User: The target is a bacterial ChrR-like cupin domain-containing protein, and the starting design is a 63-residue minibinder.

Target: MSDITETAHDATGLEGVVKIDELPWIDIGVGDNAIKVLRVCPETQQHTVLIRAPAGQVNQRHIHSGPADFYVIEGEIEYRGGTIKKGDWAYEAAGSLHEATSHPKDTLYLANIYGPVIFLKDDDSIDFILDWRSYRDMDAAARKLAAEKNNSS

Starting design: SVEEMIEELEERIPPDTSPYRFFKHHVKKLREENPDDDSDLELFLEVMLEVLDDFDPENEKYQ

Modelled complex:
């Protein structure tokens, strides 16, 4: 078996077990959402993230260029088609428009997303794009910042 | 300087990307939390520049 702990440090690793408690929560600058980056894959453009959303959070409309799936660990995700509750798994096909979603409760969910996610302004123009490189970079920044603060104490 | 680092990041990070939003968000947050002390902001900006250098496509391609 490959060295499992190395993939927790390098999100692009070949195989491993991610020790989620050792990962930083990353404030991604979208409402009060925070994420942990579990894995990114350059070849498939996959990004796998653990997402923490506080009660009352509303998430912006976006388009998935590739498929995505979500598993709700705690709380719920409300969207136009209904509610995804604790223990539910949801799948979205490539090219789907994801209307604005919200969280009536504090929510924790696992997301596997393949390809860029294109966030839309109210007029349907592109607001910003989120992809595997975005997560790699924000994770690297969070880890470097945490390391620097520990060394300064 | 803090202003010089902000200007460089503004030029290097495409504005229609999530890292740009992350950068702008944390600049604003750190200024609001510590309006009289740029220490944490300066550290954040230095880290962001290091990350951009580490993952510069030219470096990734040839490293």
């Amino acid at each position: 078996m490959s060295d499992i702990t190395e993939t927790a440090h390098d999100a692009t690793g070949l195989e491993g077990v991610v020790k989620i408690d050792e990962l930083p929560w990353i404030d991604i600058g979208v409402g009060d959402n925070a994420i942990k980056v579990l894995r990114v894959c350059p070849e498939t453009q996959q990004h796998t993230v653990l997402i923490r959303a506080p009660a009352g959070q509303v998430n912006q409309r976006h388009i998935h260029s590739g498929p995505a799936d979500f598993y709700v660990i705690e709380g719920e995700i409300e969207y136009r088609g209904g509610t995804i509750k604790k223990g539910d798994w949801a799948y979205e096909a490539a090219g789907s428009l994801h209307e604005a979603t919200s969280h009536p409760k504090d929510t924790l969910y696992l997301a596997n997303i393949y390809g860029p996610v294109i966030f839309l302004k109210d007029d349907d123009s592109i607001d910003f794009i989120l992809d595997w490189r975005s997560y790699r970079d924000m994770d690297a920044a969070a880890r470097k910042l945490a390391a620097e603060k520990n060394n300064s104490s | 300087s803090v202003e010089e680092m902000i200007e460089e990041l503004e030029e290097r990070i495409p504005p229609d990307t999530s890292p740009y939003r992350f950068f702008k968000h944390h600049v604003k947050k750190l200024r609001e939390e510590n309006p009289d002390d740029d220490s944490d902001l300066e550290l954040f900006l230095e880290v962001m520049l290091e990350v951009l250098d580490d993952f510069d496509p030219e470096n990734e391609k040839y490293q």

How does the binder sit?

Expert: Its second and third helices carry most of the interface. Binder Asp16, in a loop, and Ser18, at the start of helix 2, make backbone hydrogen bonds with the strand at target Ile129. Further along helix 2, Phe22 lies between a target loop and helix, while His25, His26 and Lys29 gather around target Asp27. Helix 3 lays Leu43, Val47, Val51 and Phe55 along the target helix. All structures and outcomes here are computed, with effects on binding judged from modelled complexes rather than measured.

User: What does R21L do?

Expert: Binder Arg21, in helix 2, forms a salt bridge with target Asp127 and rests against Phe128. The variant is predicted to bind far worse and has no reliable placement. Leucine cannot pair with aspartate, which may contribute. The starting design remains the incumbent, the best so far.

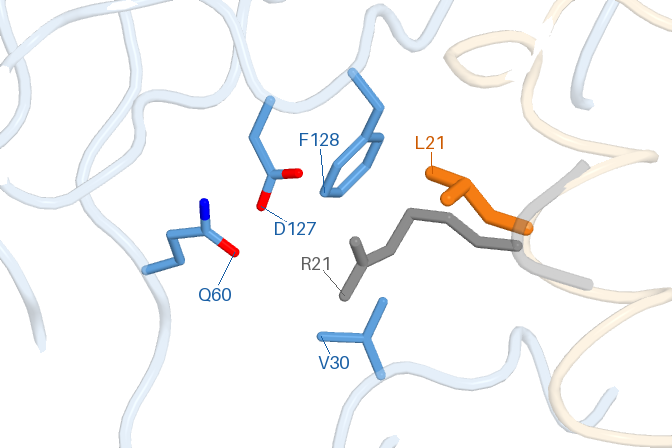
R21L overlaid on the earlier pose, with the old side chain gray, the new one orange, and target Val30, Gln60, Asp127 and Phe128 blue. These views use one predicted model apiece and draw its polar contacts as dashes; the text goes by what most predictions agree on, which may be fewer bonds.

User: And D54W?

Expert: Binder Asp54, in helix 3, pairs with target Lys144. The edit is predicted to be severely damaging, leaving the binder's position uncertain. Lost charge pairing, the bulky ring or both could be responsible.

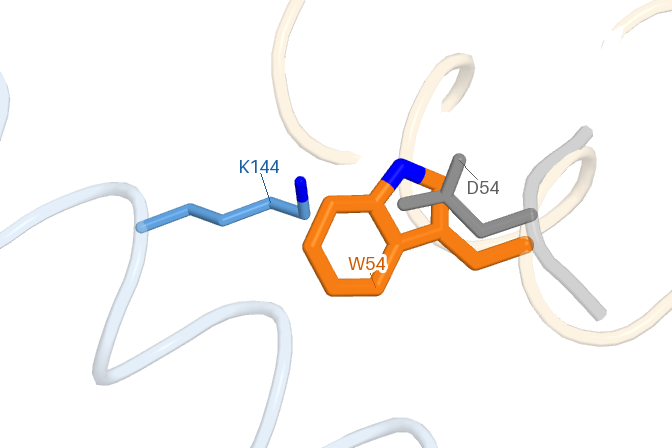
D54W overlaid on the earlier pose, beside target Lys144.

User: What about F22V?

Expert: Binder Phe22 touches target Asp27 and Ile28 in the loop and Met138 and Ala141 in the helix. Predicted affinity decreases sharply, and no dependable pose emerges. Valine is probably too short to span both surfaces.

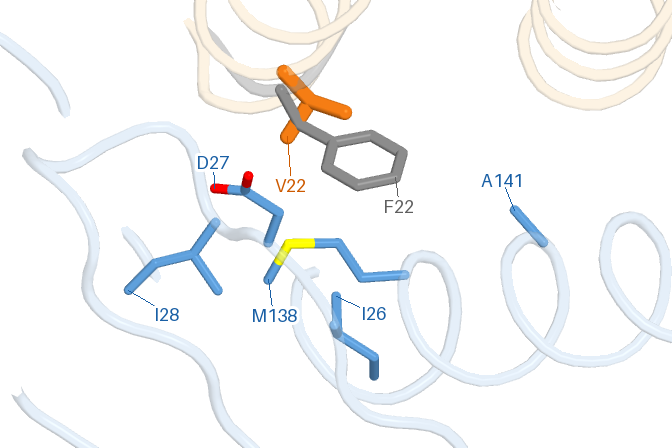
F22V among target Ile26, Asp27, Ile28, Met138 and Ala141.

User: How does E46R fare?

Expert: Binder Glu46, in helix 3, has no lasting contact with the target. This variant is far superior by the score and becomes the incumbent. Arg46 has no steady partner either, but binder Val47 now reaches target Leu145, and binder Glu50 no longer sits near the like charge of target Glu148. Making this acidic stretch less negative plausibly lets the helices settle together.

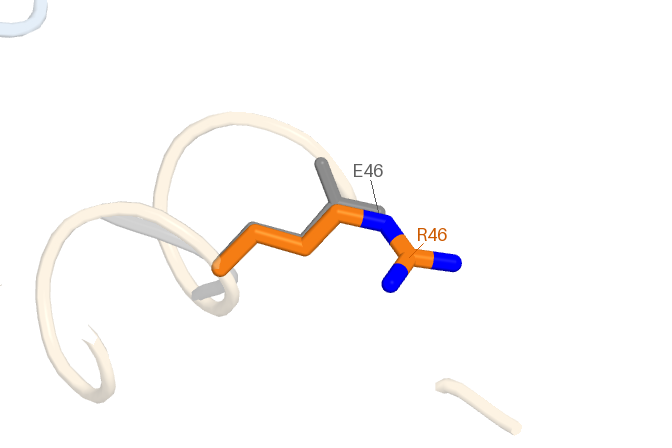
E46R, with no target residue near enough to draw.

User: What happens with R21H?

Expert: Binder Arg21 still meets target Asp127 and Phe128. The edit is predicted to be strongly deleterious. His21 keeps the Phe128 contact but loses the salt bridge, as expected of a shorter, mostly uncharged side chain. That loss may be costly in this particular sequence.

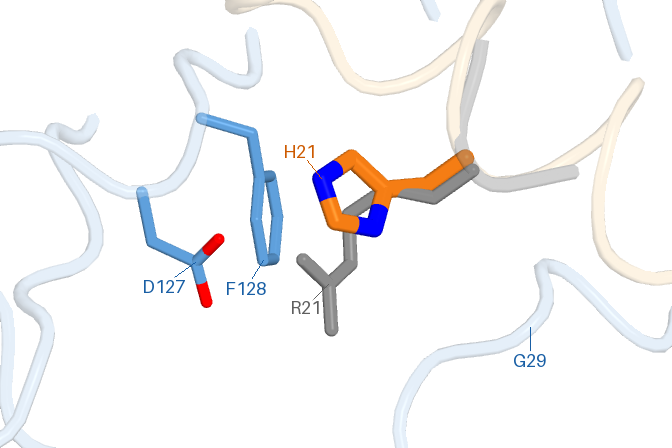
R21H near target Gly29, Asp127 and Phe128.

User: And T17P?

Expert: Binder Thr17, in the loop before helix 2, only grazes target Phe128 and Ile129. Predicted affinity decreases greatly, and the binder cannot be placed with confidence. Proline restricts the backbone and may distort the hydrogen bonds on either side.

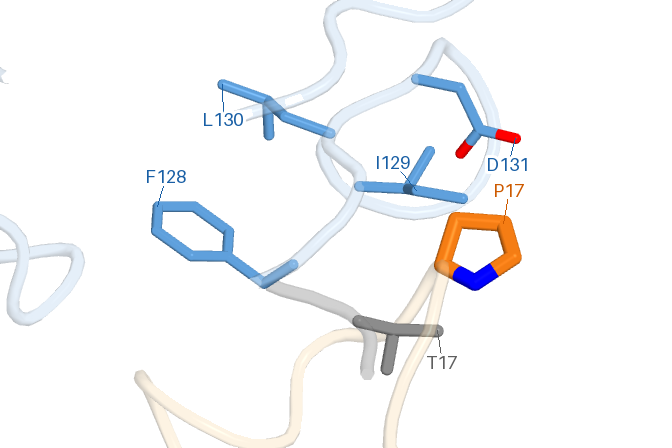
T17P overlaid on the earlier pose, beside target Phe128, Ile129, Leu130 and Asp131.

User: What does L43Y do?

Expert: Binder Leu43, in helix 3, lies against target Leu145 and Glu148. The variant is inferior by the score. Tyr43 touches the same pair, so the contacts offer no clear explanation, though the larger, more polar ring may fit less well.

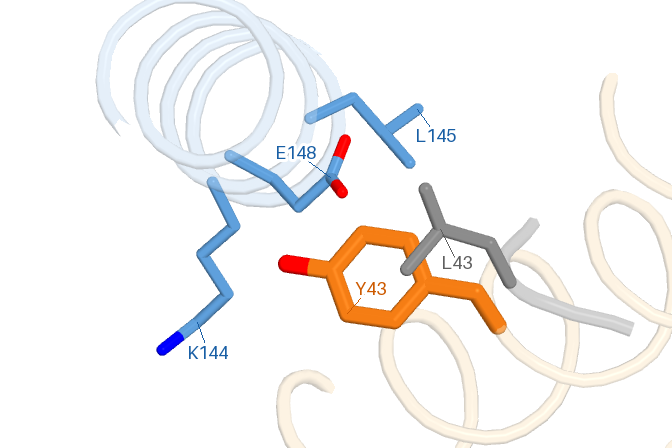
L43Y beside target Lys144, Leu145 and Glu148.

User: What about P19T?

Expert: Binder Pro19, early in helix 2, rests on target Ser134. The edit is predicted to be beneficial and joins E46R in the incumbent. Thr19 hydrogen bonds to Ser134, suggesting that a polar residue suits this spot better than proline, which has no donor to offer.

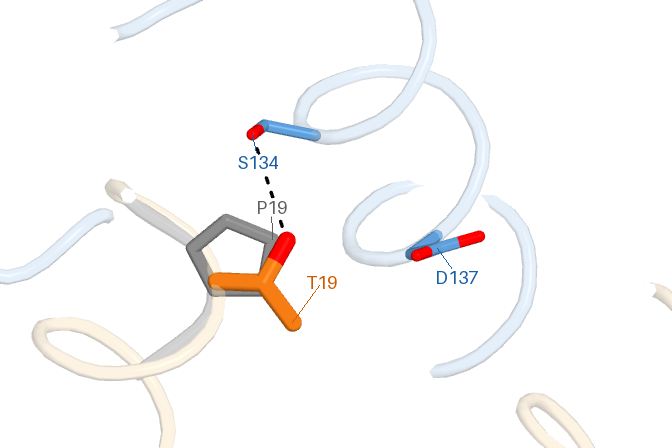
P19T near target Ser134 and Asp137.

User: How does T17P fare with Thr19 present?

Expert: Binder Thr17 again just brushes target Phe128 and Ile129. The variant is predicted to bind far worse. Pro17 makes no stable contact, and binder Asp16 and Ser18 both lose their backbone bonds to target Ile129. Binder Thr19 also trades its bond to target Ser134 for one to Asp137. This supports the idea that proline disrupts pairing with the strand.

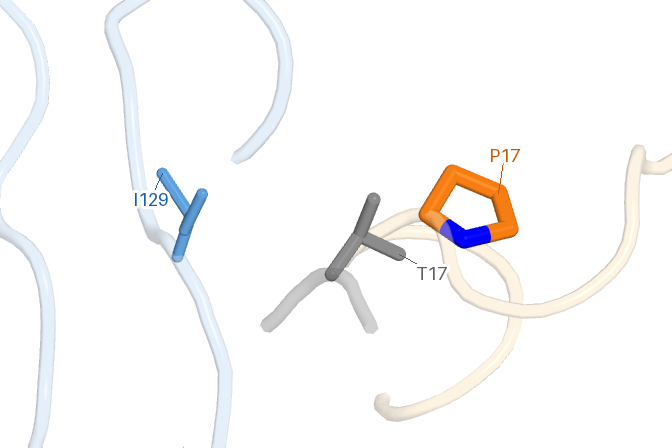
T17P beside target Ile129.

User: And R21H on this incumbent?

Expert: Binder Arg21 has the same target partners, Asp127 and Phe128. This time the edit is predicted to be neutral, and the incumbent keeps arginine. His21 again touches only Phe128, so the contacts do not explain the different outcomes. The value of the salt bridge seems to depend on the surrounding sequence.

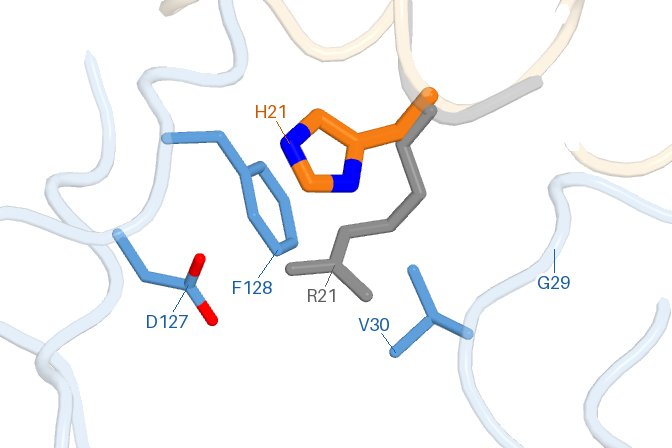
R21H near target Gly29, Val30, Asp127 and Phe128.

User: What happens with V47W?

Expert: Binder Val47, in helix 3, nestles among target Ala141, Lys144 and Leu145. The variant is far inferior by the score. Trp47 retains Lys144 and Leu145 but loses Ala141, probably because it is too large for the space between the helices.

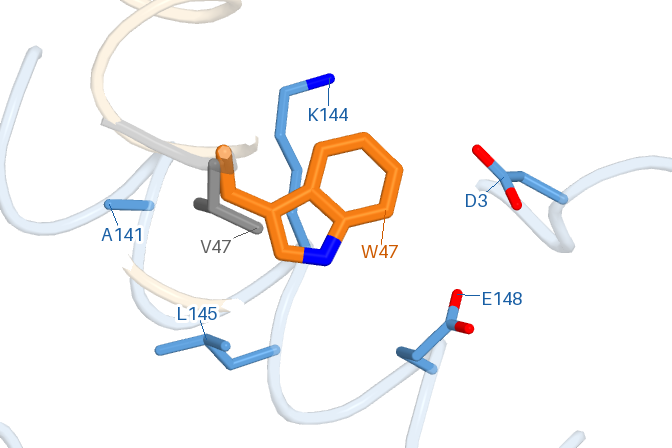
V47W with target Asp3, Ala141, Lys144, Leu145 and Glu148.

User: And V47M?

Expert: This replaces the same valine, against target Ala141, Lys144 and Leu145. Predicted affinity decreases, though less than with tryptophan. Met47 also loses Ala141, touching Lys144, Leu145 and Glu148. Flexibility may soften the penalty, but compact valine appears to fit better than either.

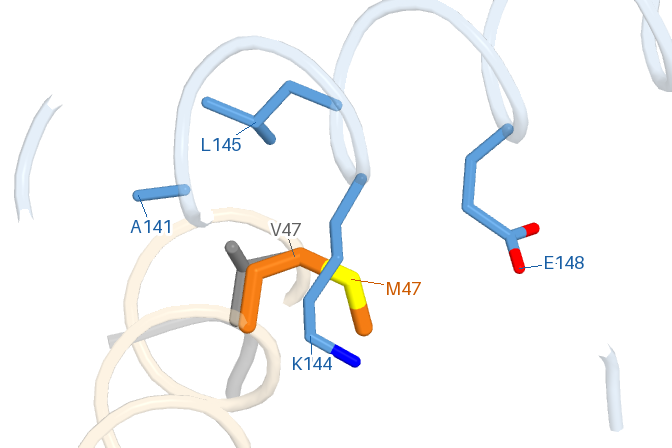
V47M with target Ala141, Lys144, Leu145 and Glu148.

User: What does S18G do?

Expert: Binder Ser18 bonds through its backbone to target Ile129 and leans on Leu130. The edit is predicted to be advantageous and is carried forward with E46R and P19T. Gly18 keeps the Ile129 bond and adds a backbone bond to target Ser134. Binder Thr19 leaves Ser134 to hydrogen bond with and lie against target Asp137, while binder Arg21 gains a bond to the backbone of target Gly29. Removing the side chain may let this end of the helix seat more closely.

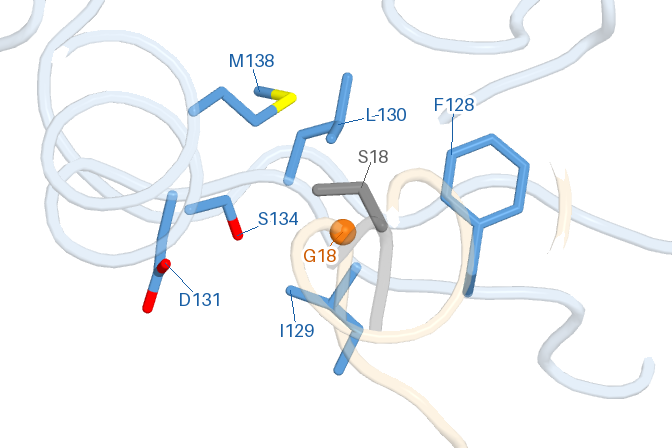
S18G among target Phe128, Ile129, Leu130, Asp131, Ser134 and Met138.

User: What about E58F?

Expert: Binder Glu58, in the loop after helix 3, has no regular target partner. The edit is predicted to be neutral and is not kept. Phe58 finds no partner either. A contact between binder Phe44 and target Leu145 disappears, apparently at little cost.

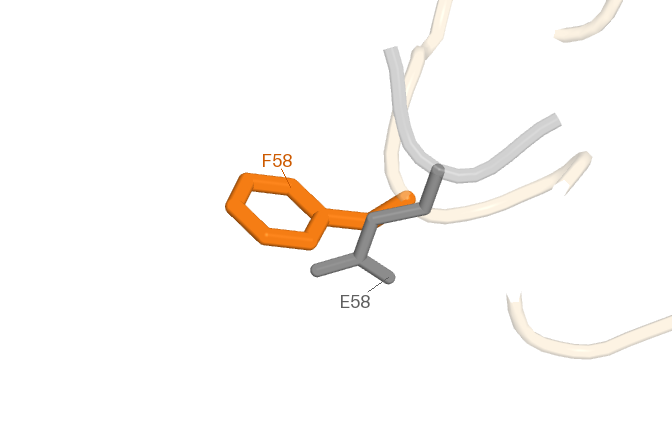
E58F, with no target residue close enough to show.

User: How does P15G fare?

Expert: Binder Pro15, in the loop before helix 2, makes no consistent target contact. Predicted affinity is about unchanged, and the incumbent stands. Gly15 is likewise unengaged, so proline's rigidity seems unimportant here.

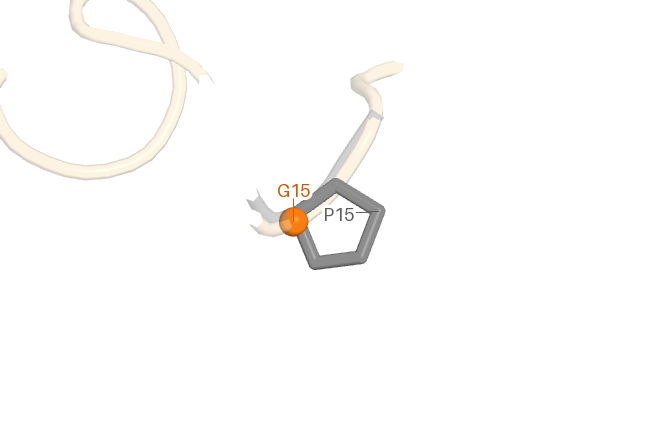
P15G, with no target residue in drawing range.

User: And K29Y?

Expert: Binder Lys29, in helix 2, forms a salt bridge with target Asp27. The edit is predicted to be tolerated, without a gain, so lysine stays. Tyr29 has no steady contact, and binder His26 stops packing against Asp27. The bridge may add little because the histidines still hydrogen bond to that residue.

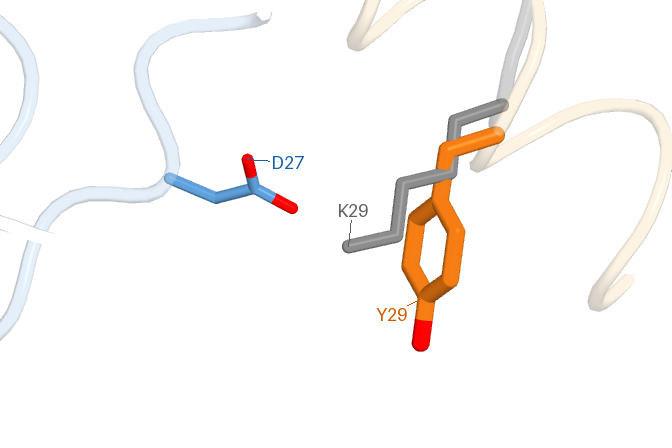
K29Y beside target Asp27.

User: What happens with E50Q?

Expert: In the incumbent, Glu50 of helix 3 lies against target Lys144 and forms a salt bridge with it. The variant is about level by the score and is not adopted. Gln50 keeps the packing without the charge pair, perhaps enough because binder Asp54 also pairs with that lysine.

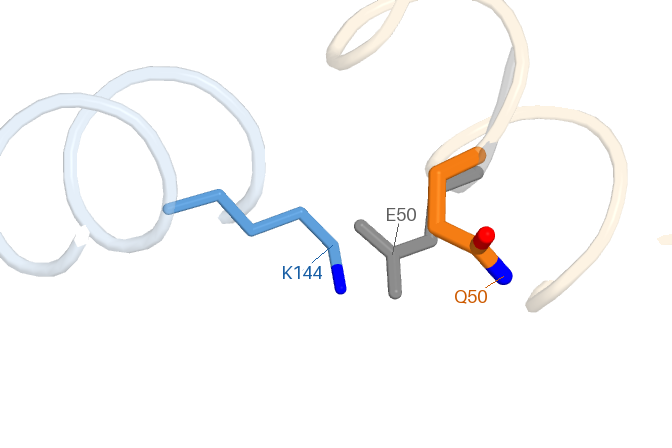
E50Q beside target Lys144.

User: What does Y62F do?

Expert: Binder Tyr62, in the C-terminal loop, has no persistent target contact. The variant is predicted to bind about equally well, leaving the incumbent in place. Phe62 has none either, suggesting that the hydroxyl adds little to the interface.

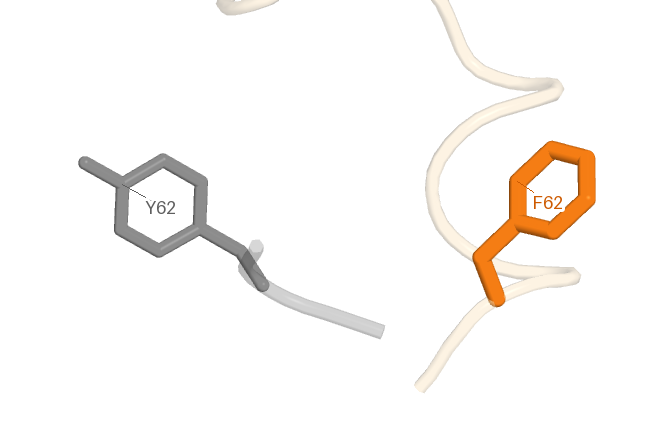
Y62F, with the old binder overlaid on the new pose and no target residue near enough to draw.

User: What about D56A?

Expert: Binder Asp56, just past helix 3, lacks a steady target partner. The edit is predicted to be neutral and is not retained. Ala56 also lacks one, so this charge probably matters little.

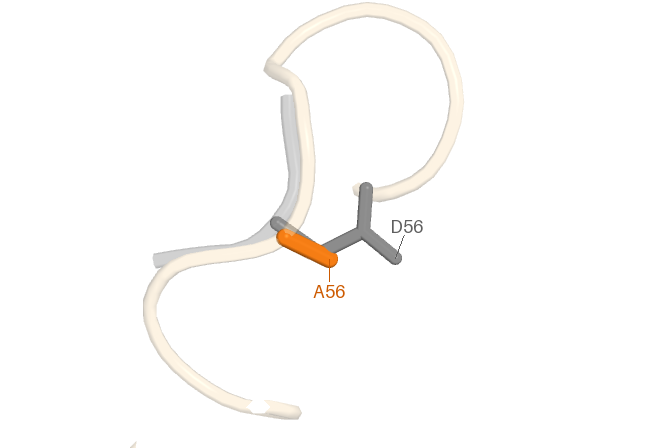
D56A, with no target residue close enough to appear.

User: Which design is best overall?

Expert: The incumbent carrying S18G, P19T and E46R. It is predicted to bind far better than the start, and its interface is modelled with confidence.

Final design: SVEEMIEELEERIPPDTGTYRFFKHHVKKLREENPDDDSDLELFLRVMLEVLDDFDPENEKYQ

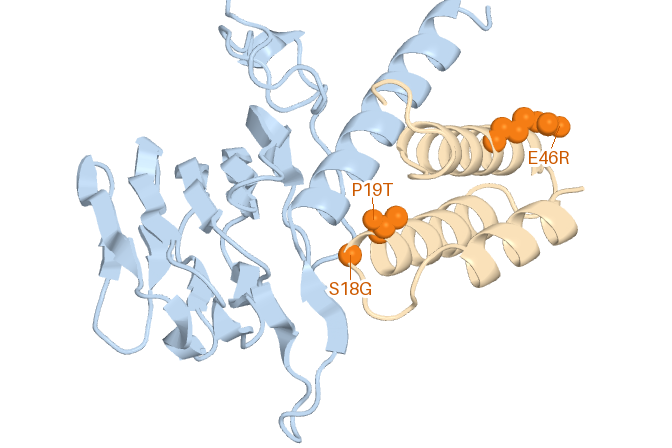
The whole final complex, with the target pale blue, the binder pale orange, and the changes S18G, P19T and E46R as orange spheres.

User: What does this target want from a binder?

Expert: The predictions favor a backbone that pairs with target Ile129 through binder positions 16 and 18, with glycine at 18 and a small hydrogen-bonding residue such as threonine at 19, near target Ser134 and Asp137. In helix 2, they favor a large hydrophobic ring at 22 to span the target's loop and helix. Arginine is the most dependable choice at 21, facing target Asp127 and Phe128, although histidine matches it in one background. Binder His25 and His26 bond to target Asp27, but no variant tests them.

In helix 3, the predictions favor modest aliphatic side chains, Leu43 and Val47, against the surface around target Leu145. Binder Val51 and Phe55, also untested, extend that packing. Arginine is preferred to glutamate at 46 even without a steady contact, and aspartate to tryptophan at 54, opposite target Lys144. The salt bridges from binder positions 29 and 50 each appear dispensable, and the edits at loop positions 15, 56, 58 and 62 change little. The predicted liabilities to avoid are proline at 17, leucine at 21, shrinking 22 to valine, and added bulk at 43, 47 or 54.